# A helical minibinder against PurS, one swap at a time

The starting design was a 68-residue helical minibinder, set with its first and third helices against a mostly helical patch of its target. That target was the phosphoribosylformylglycinamidine synthase subunit PurS from a Candidatus Woesearchaeota archaeon.

Target sequence: MPAKTVEMIVSLKVPDTTAITALQTLQKIGFSKIRNVGRYDYYKFSIEGNEEKFRSQICKADILVNANKHAYTFSIPRENNIKILVKNINDDGSIILATLKNRLGFKNIEKIEKGTLWSLTIEADEKEAGKIADKAAKELLVNENYQEYKILGD

Starting binder: QDDEDLFQFLLKMFKALKKKMKKKRKKKGGGDDEIESFFMKLFRVLQNNDDDFEEKFEKLMQEFLSIN

A model of the two together, with the target as the first chain:
């Protein structure tokens, strides 16, 4: 029985001060072409069973989504921007998985991956924007001692 | 884990700004006591690790960035 995957991203409903400060810092240290920074919590679930039913249930898990503070979506935003997924190298998601299965009743989750999705709006062509994003990740957004990153493809 | 990741991100942000400001000071031929005092304030916020250290750090950073 093949496992199915569901991706969910979560953001603040109000302006994200961490993202705002990250933008200002990047511009100050030399990234003048970066015009905006978005930040999302990222989750990827490997599940057994119906994906649509799972989506309707997982968005209600308050350890992932606080309905008062957060917005969520099951699709990565389709903006003209570069996405950088940052993940902790040795984080297998076991703590969140245990909570979802044992306390919240999500028995059908096999695995969880989690990370931070950064969305950069860059005033450059695609090739140059990719280079700027990679450099910004290395200089600020990623702590390479314990994190890895991937620029999500176009 | 999320708190530790945020702490490490803010620390990296602090180090990147400090490095950039050191280059600016070297170019101008001297230290700026106000800039160094400001970085000491940021560092103390990280060391205190109060419940609201993220908010305090980001407010101080935005003040610094608005001036410089």
């Amino acid at each position: 029985m093949p496992a199915k995957t569901v991706e969910m991203i979560v953001s603040l409903k109000v302006p994200d001060t961490t993202a705002i400060t990250a933008l200002q810092t990047l511009q100050k240290i030399g990234f003048s072409k970066i015009r905006n920074v978005g930040r999302y919590d990222y989750y990827k679930f490997s599940i057994e069973g119906n994906e649509e039913k799972f989506r309707s249930q997982i968005c209600k898990a308050d350890i992932l989504v606080n309905a008062n503070k957060h917005a969520y979506t099951f699709s990565i935003p389709r903006e003209n921007n570069i996405k950088i997924l940052v993940k902790n190298i040795n984080d297998d998601g076991s703590i969140i998985l245990a909570t979802l299965k044992n306390r919240l009743g999500f028995k059908n989750i096999e695995k969880i991956e989690k990370g931070t999705l950064w969305s950069l709006t860059i005033e450059a062509d695609e090739k140059e924007a990719g280079k700027i994003a990679d450099k910004a990740a290395k200089e600020l957004l990623v702590n390479e001692n314990y994190q890895e990153y991937k620029i999500l493809g176009d | 884990q999320d708190d530790e990741d945020l702490f490490q991100f803010l620390l990296k942000m602090f180090k990147a700004l400090k490095k950039k400001m050191k280059k600016k000071r070297k170019k101008k031929g001297g230290g700026d006591d106000e800039i160094e005092s400001f970085f000491m304030k940021l560092f103390r916020v990280l060391q205190n690790n109060d419940d609201d250290f993220e908010e305090k750090f980001e407010k101080l950073m935005q003040e610094f960035l608005s001036i410089n």

Nothing here was measured: the structures and the effects on binding all came from computational prediction.

Binder helix 1 ran from the target's N88 and Y146, across L140 and L141, to K28 and I29. Helix 3 followed the target helix from T17 to K28. Each trial made one swap in the best design so far, called the reference.

## Helix 1 near the target's K28 and I29

The first trial was L17->F, and predicted binding strength fell below that of the starting design. The binder's L17 had rested against the target's T25 and K28, but with phenylalanine there was no reliable pose. A rigid ring may have been harder to fit against this helix than leucine's smaller branch.

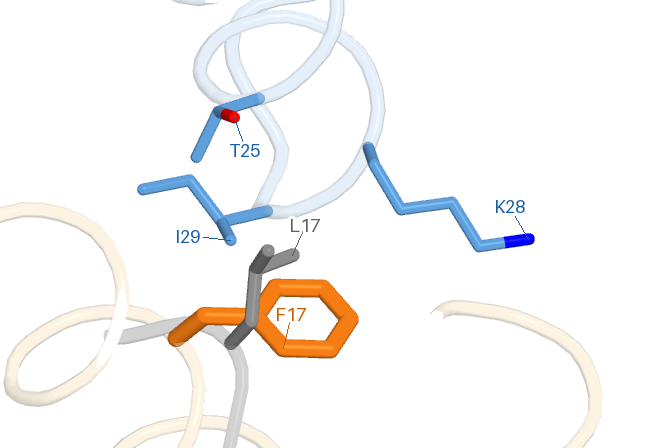
L17->F near the target's T25, K28 and I29, with the old side chain gray, the new one orange and target residues blue. Each close-up shows one of several predicted models, with close polar atoms joined by dashes; the description keeps to bonds found in a majority of the models.

With A16->V, the computed verdict was improved binding. The binder's alanine had only grazed the target's I29, whereas valine packed against it. The two extra methyl groups probably filled space beside that hydrophobic side chain, and V16 became part of the reference.

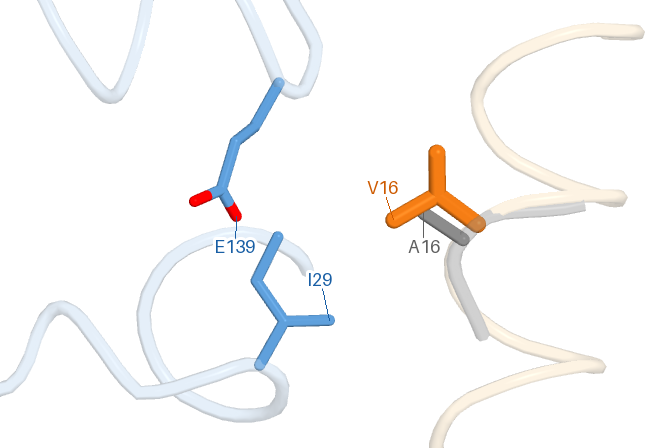
A16->V with the target's I29 and E139.

## The target's threonines and neighboring strands

On helix 3, E58->D had a strongly unfavorable predicted effect. The binder's glutamate had lain against the target's T17 and hydrogen-bonded to T18 and T21, while the aspartate variant could not be placed with confidence. Aspartate keeps the charge but is one carbon shorter, so it may have lost reach and packing while holding a carboxylate in an awkward spot.

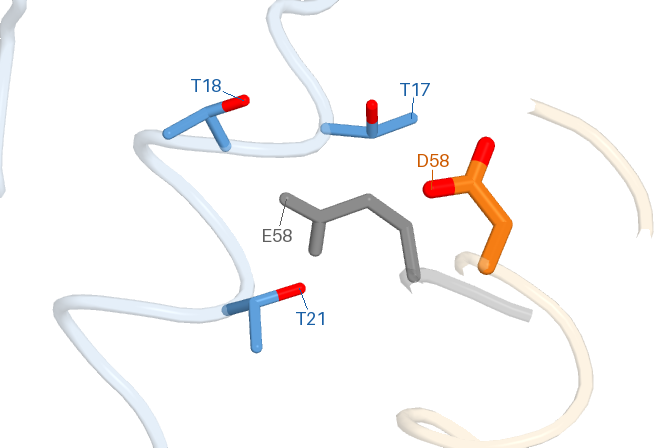
E58->D laid onto the reference pose, with the target's T17, T18 and T21.

Modelled binding for D5->Q, near the start of helix 1, was weaker than for the reference. The binder's D5 had hydrogen-bonded to the target's N88; glutamine bonded instead to T116, Q147 and the backbone of V86.

The pose also shifted. The binder's L6 met T18 and its Q8 bonded to N143, but F9 lost L141, E58 lost T17 and T18, and D2 approached the target's like-charged D91. The new bonds apparently did not make up for disturbing the rest of the interface.

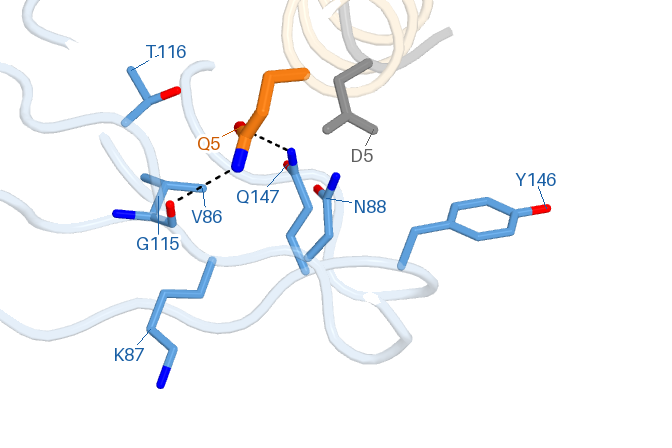
D5->Q among target residues including V86, N88, T116 and Q147.

F9->Q sharply worsened predicted binding. The binder's phenylalanine had nestled among the target's T18, A22, W118, L140 and L141, and glutamine left no trustworthy pose. Such a largely hydrophobic pocket suits an aromatic ring and probably offers an amide little in return for shedding its water.

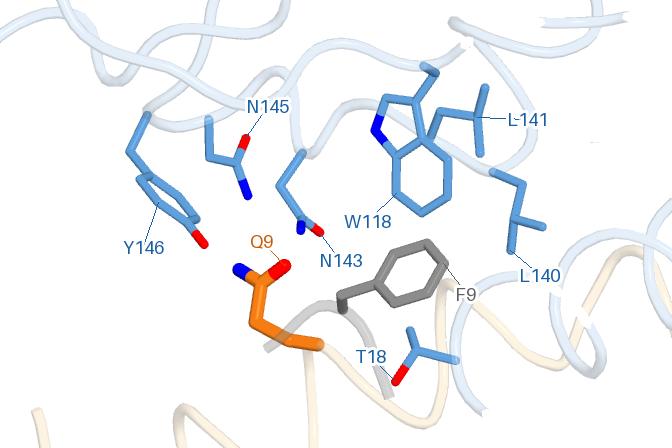
F9->Q laid onto the reference pose, with target residues including T18, W118, L140 and L141.

## Along the target helix, T17 to I29

The computed effect of K20->V was essentially nil. The binder's lysine had leaned on the target's I29, and valine did the same. That contact seemed to need only some hydrocarbon, which either side chain could supply. The reference kept its lysine.

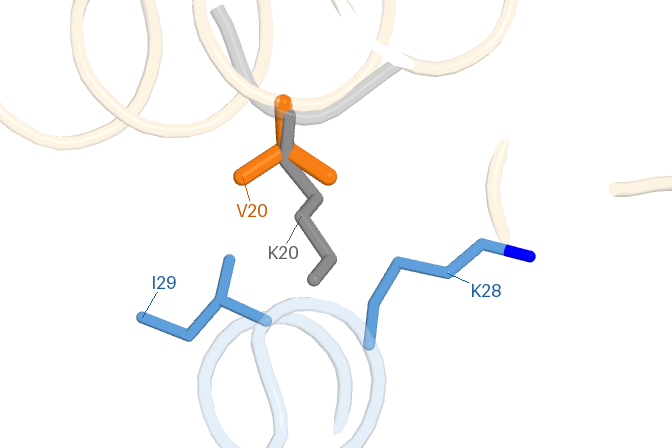
K20->V beside the target's K28 and I29.

Predicted binding for L65->R was also about level with the reference. The binder's leucine had packed against the target's Q24 and K28, whereas the arginine variant made a backbone hydrogen bond with K28 and sat in a shifted pose.

The binder's K20 gained a salt bridge to E139, and its F53 and F57 reached T17. Meanwhile its Q8 left Y146, K12 lost its bond to the K138 backbone, and E58 came off T17. Gains and losses may have cancelled, and the swap was not kept.

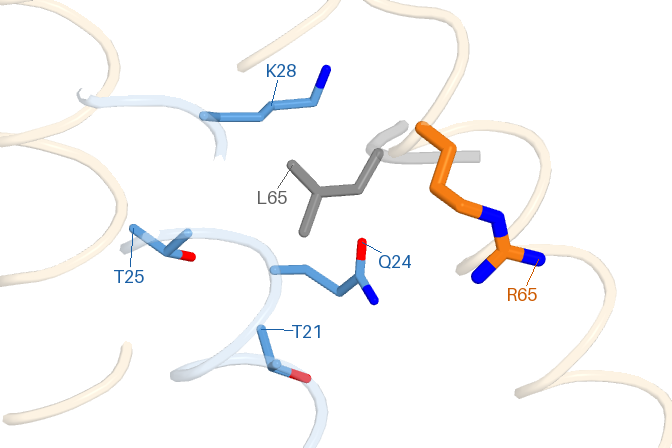
L65->R with the target's T21, Q24, T25 and K28.

Q62->R left expected binding steady. The binder's glutamine had hydrogen-bonded to the target's T21. Arginine lay against T17 instead, and the binder's E58 lost its packing there. This looked like an even trade, and glutamine stayed.

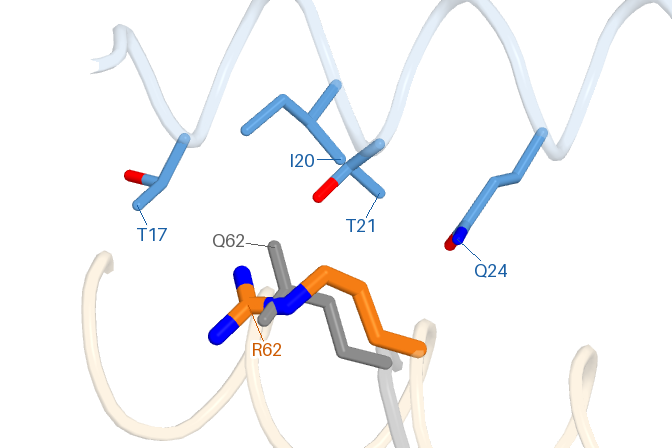
Q62->R with the target's T17, I20, T21 and Q24.

M13->Q, in the middle of helix 1, was strongly unfavorable in the prediction. The binder's methionine had spanned the target's T21, T25 and L140, and no dependable pose emerged with glutamine. The two are similar in size, which suggests that this site needed methionine's nonpolar character.

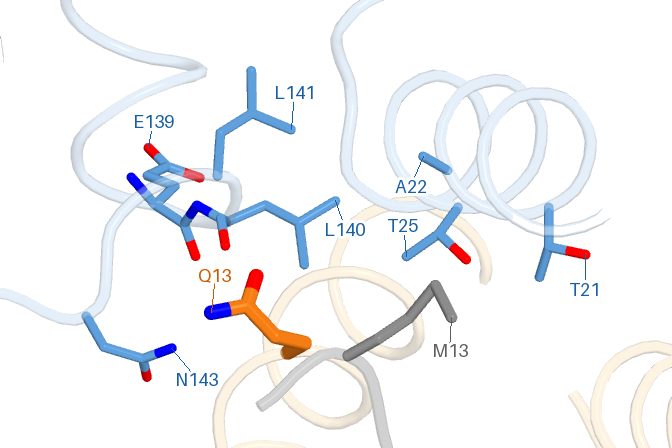
M13->Q laid onto the reference pose, with target residues including T21, T25 and L140.

K20->Y raised predicted binding strength above the reference. Where the binder's lysine had touched only the target's I29, tyrosine packed against both K28 and I29 and hydrogen-bonded to the K28 backbone. The binder's E58 also gained packing on T21.

Valine had removed the same positive charge without benefit, so the gain more likely came from tyrosine's broad ring and hydroxyl. Y20 joined V16 in the reference.

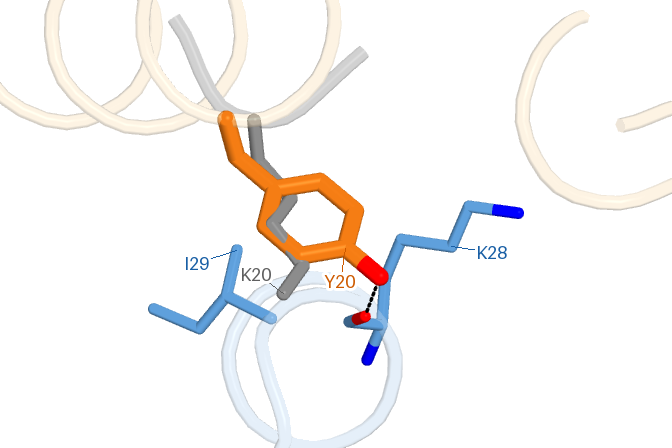
K20->Y beside the target's K28 and I29.

## Helix 3 and the binder's tail

For Q62->K, the modelled verdict was worse binding. The binder's glutamine had bonded to the target's T21, but lysine only brushed Q24. The binder's E58 lost its packing on T21, though its L17 gained contact with T25. Arginine had been tolerated in the earlier reference, so charge alone was an unlikely cause; lysine may simply have found no substitute contact.

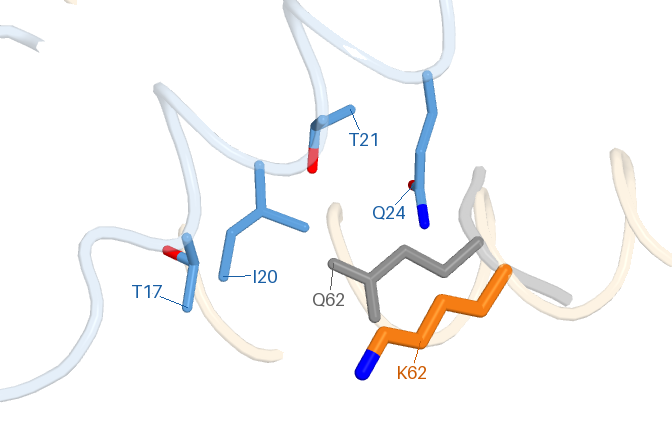
Q62->K with the target's T17, I20, T21 and Q24.

E58->Y made little difference to predicted binding. In this reference, the binder's glutamate packed on the target's T17, T18 and T21 and hydrogen-bonded to the first two. Tyrosine covered all three and kept a bond to T18. The negative charge thus seemed dispensable, but the ring offered no advantage and was not carried forward.

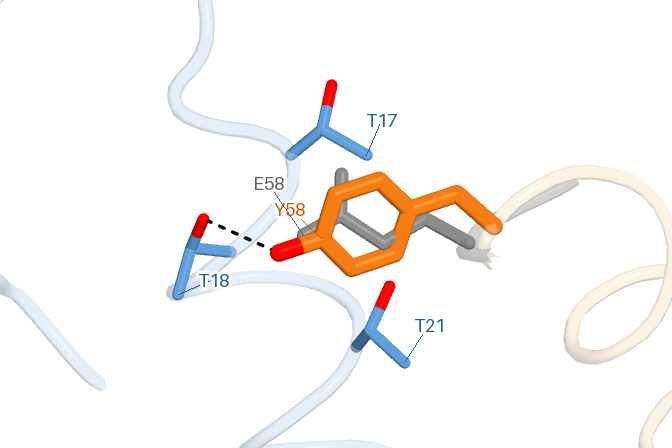
E58->Y against the target's T17, T18 and T21.

Computed binding for E58->L was stronger than for the reference. Leucine packed on the same three target threonines without either of glutamate's hydrogen bonds. The binder's Q62 also lost its bond to T21, and its D2 came near the target's like-charged D41, yet L58 entered the reference.

Threonine carries a methyl group as well as a hydroxyl, so a row of them can form a fairly greasy surface. Leucine plausibly covered it without the cost of burying a charge. That would fit aspartate's poor showing, while tyrosine's bulkier, partly polar side chain may have been a less snug match.

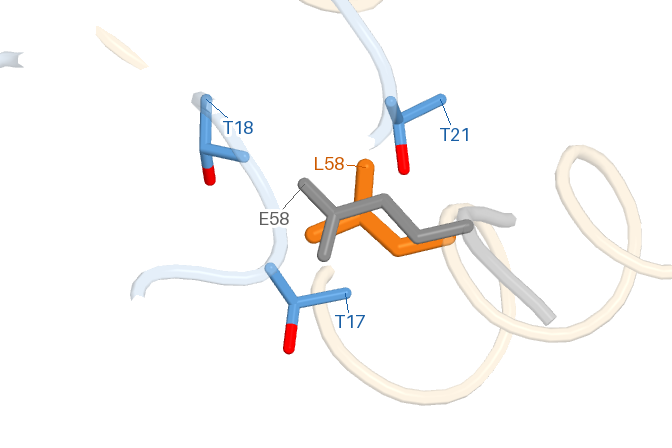
E58->L against the target's T17, T18 and T21.

At the binder's C-terminus, N68->D worsened expected binding. N68 had made a backbone hydrogen bond with the target's K28, while aspartate held no lasting contact. An acid near a lysine might look attractive, but no salt bridge formed, and the contacts did not reveal why the tail let go.

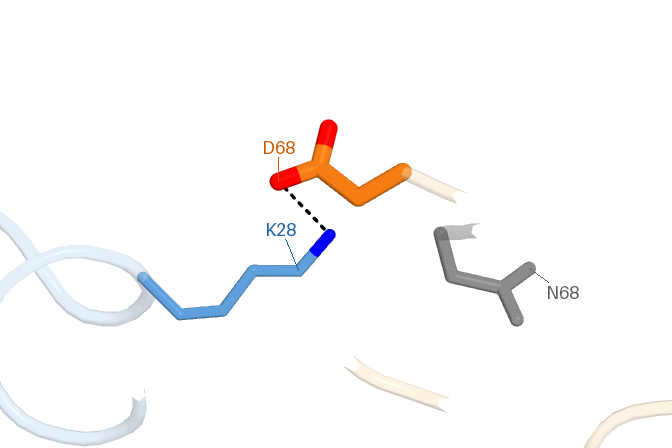
N68->D near the target's K28.

## Helix 2, away from the target

F39->K had an unfavorable predicted effect, although neither side chain made steady contact with the target. Elsewhere, the binder's M61 lost T21, its M13 gained A22, its Q62 regained the bond to T21, and its D2 moved away from D41. These mixed changes did not explain the result. Possibly the phenylalanine helped hold the binder's own helices together.

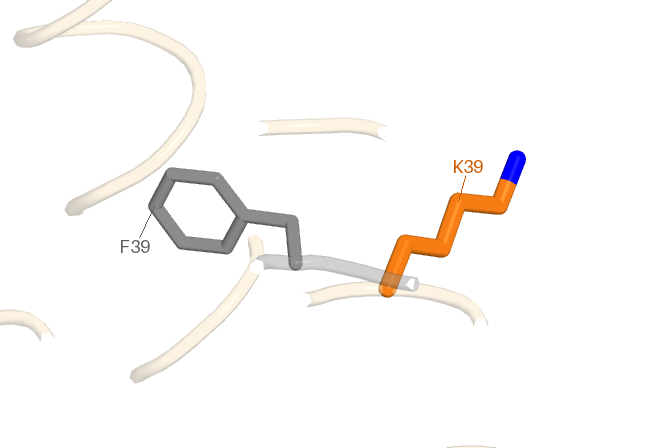
F39->K, with no target residue close enough to be drawn.

With K41->E, predicted binding strength stayed about level with the reference. Neither the binder's lysine nor the glutamate engaged the target, so the charge reversal probably had little to act on. The lysine remained.

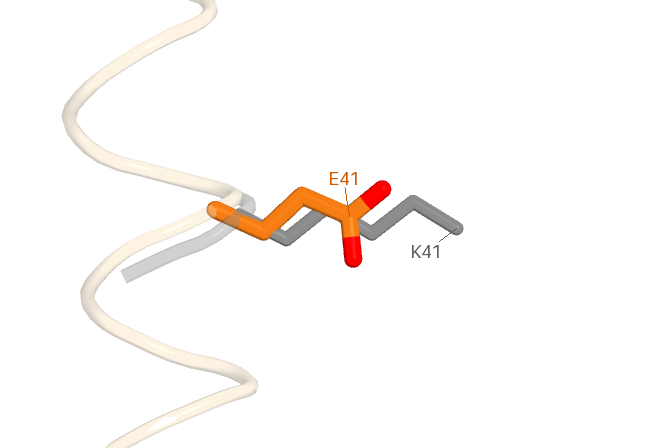
K41->E, with no target residue near enough to show.

## What this target wants

The best design overall carried A16->V, K20->Y and E58->L. It had a confidently modelled interface and was predicted to bind far better than the starting design.

Final binder: QDDEDLFQFLLKMFKVLKKYMKKKRKKKGGGDDEIESFFMKLFRVLQNNDDDFEEKFLKLMQEFLSIN

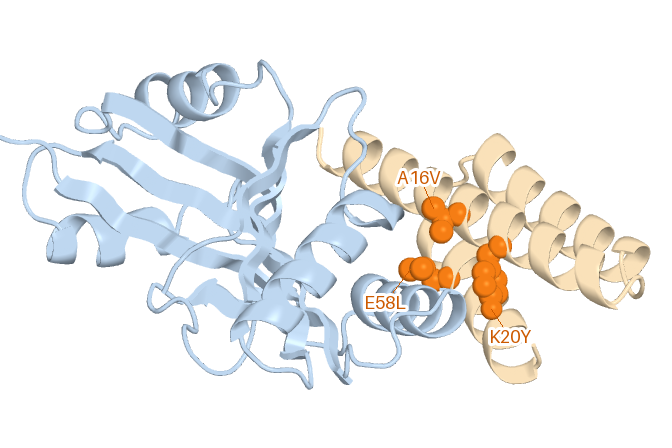
The final complex, with the target pale blue, the binder pale orange and the side chains that differ from the start as orange spheres.

The predictions favored a nonpolar center on binder helix 1: aromatic F9 in the pocket formed by the target's W118, L140 and L141, and M13 across T21, T25 and L140. Around the target's K28 and I29, they favored a small branched side chain at binder position 16 and a tyrosine at 20 that could both pack and bond to the backbone. On helix 3, a medium-sized aliphatic residue at 58 best suited the target's T17, T18 and T21.

At the edges, the predictions favored keeping the binder's D5 by the target's N88 and its N68 by K28, and they tolerated arginine at binder position 62 or 65. They disfavored glutamine at 9 or 13 and aspartate at 58 most strongly. They also argued against phenylalanine at 17, lysine at 62, and lysine in place of F39, even though that residue made no steady contact with the target.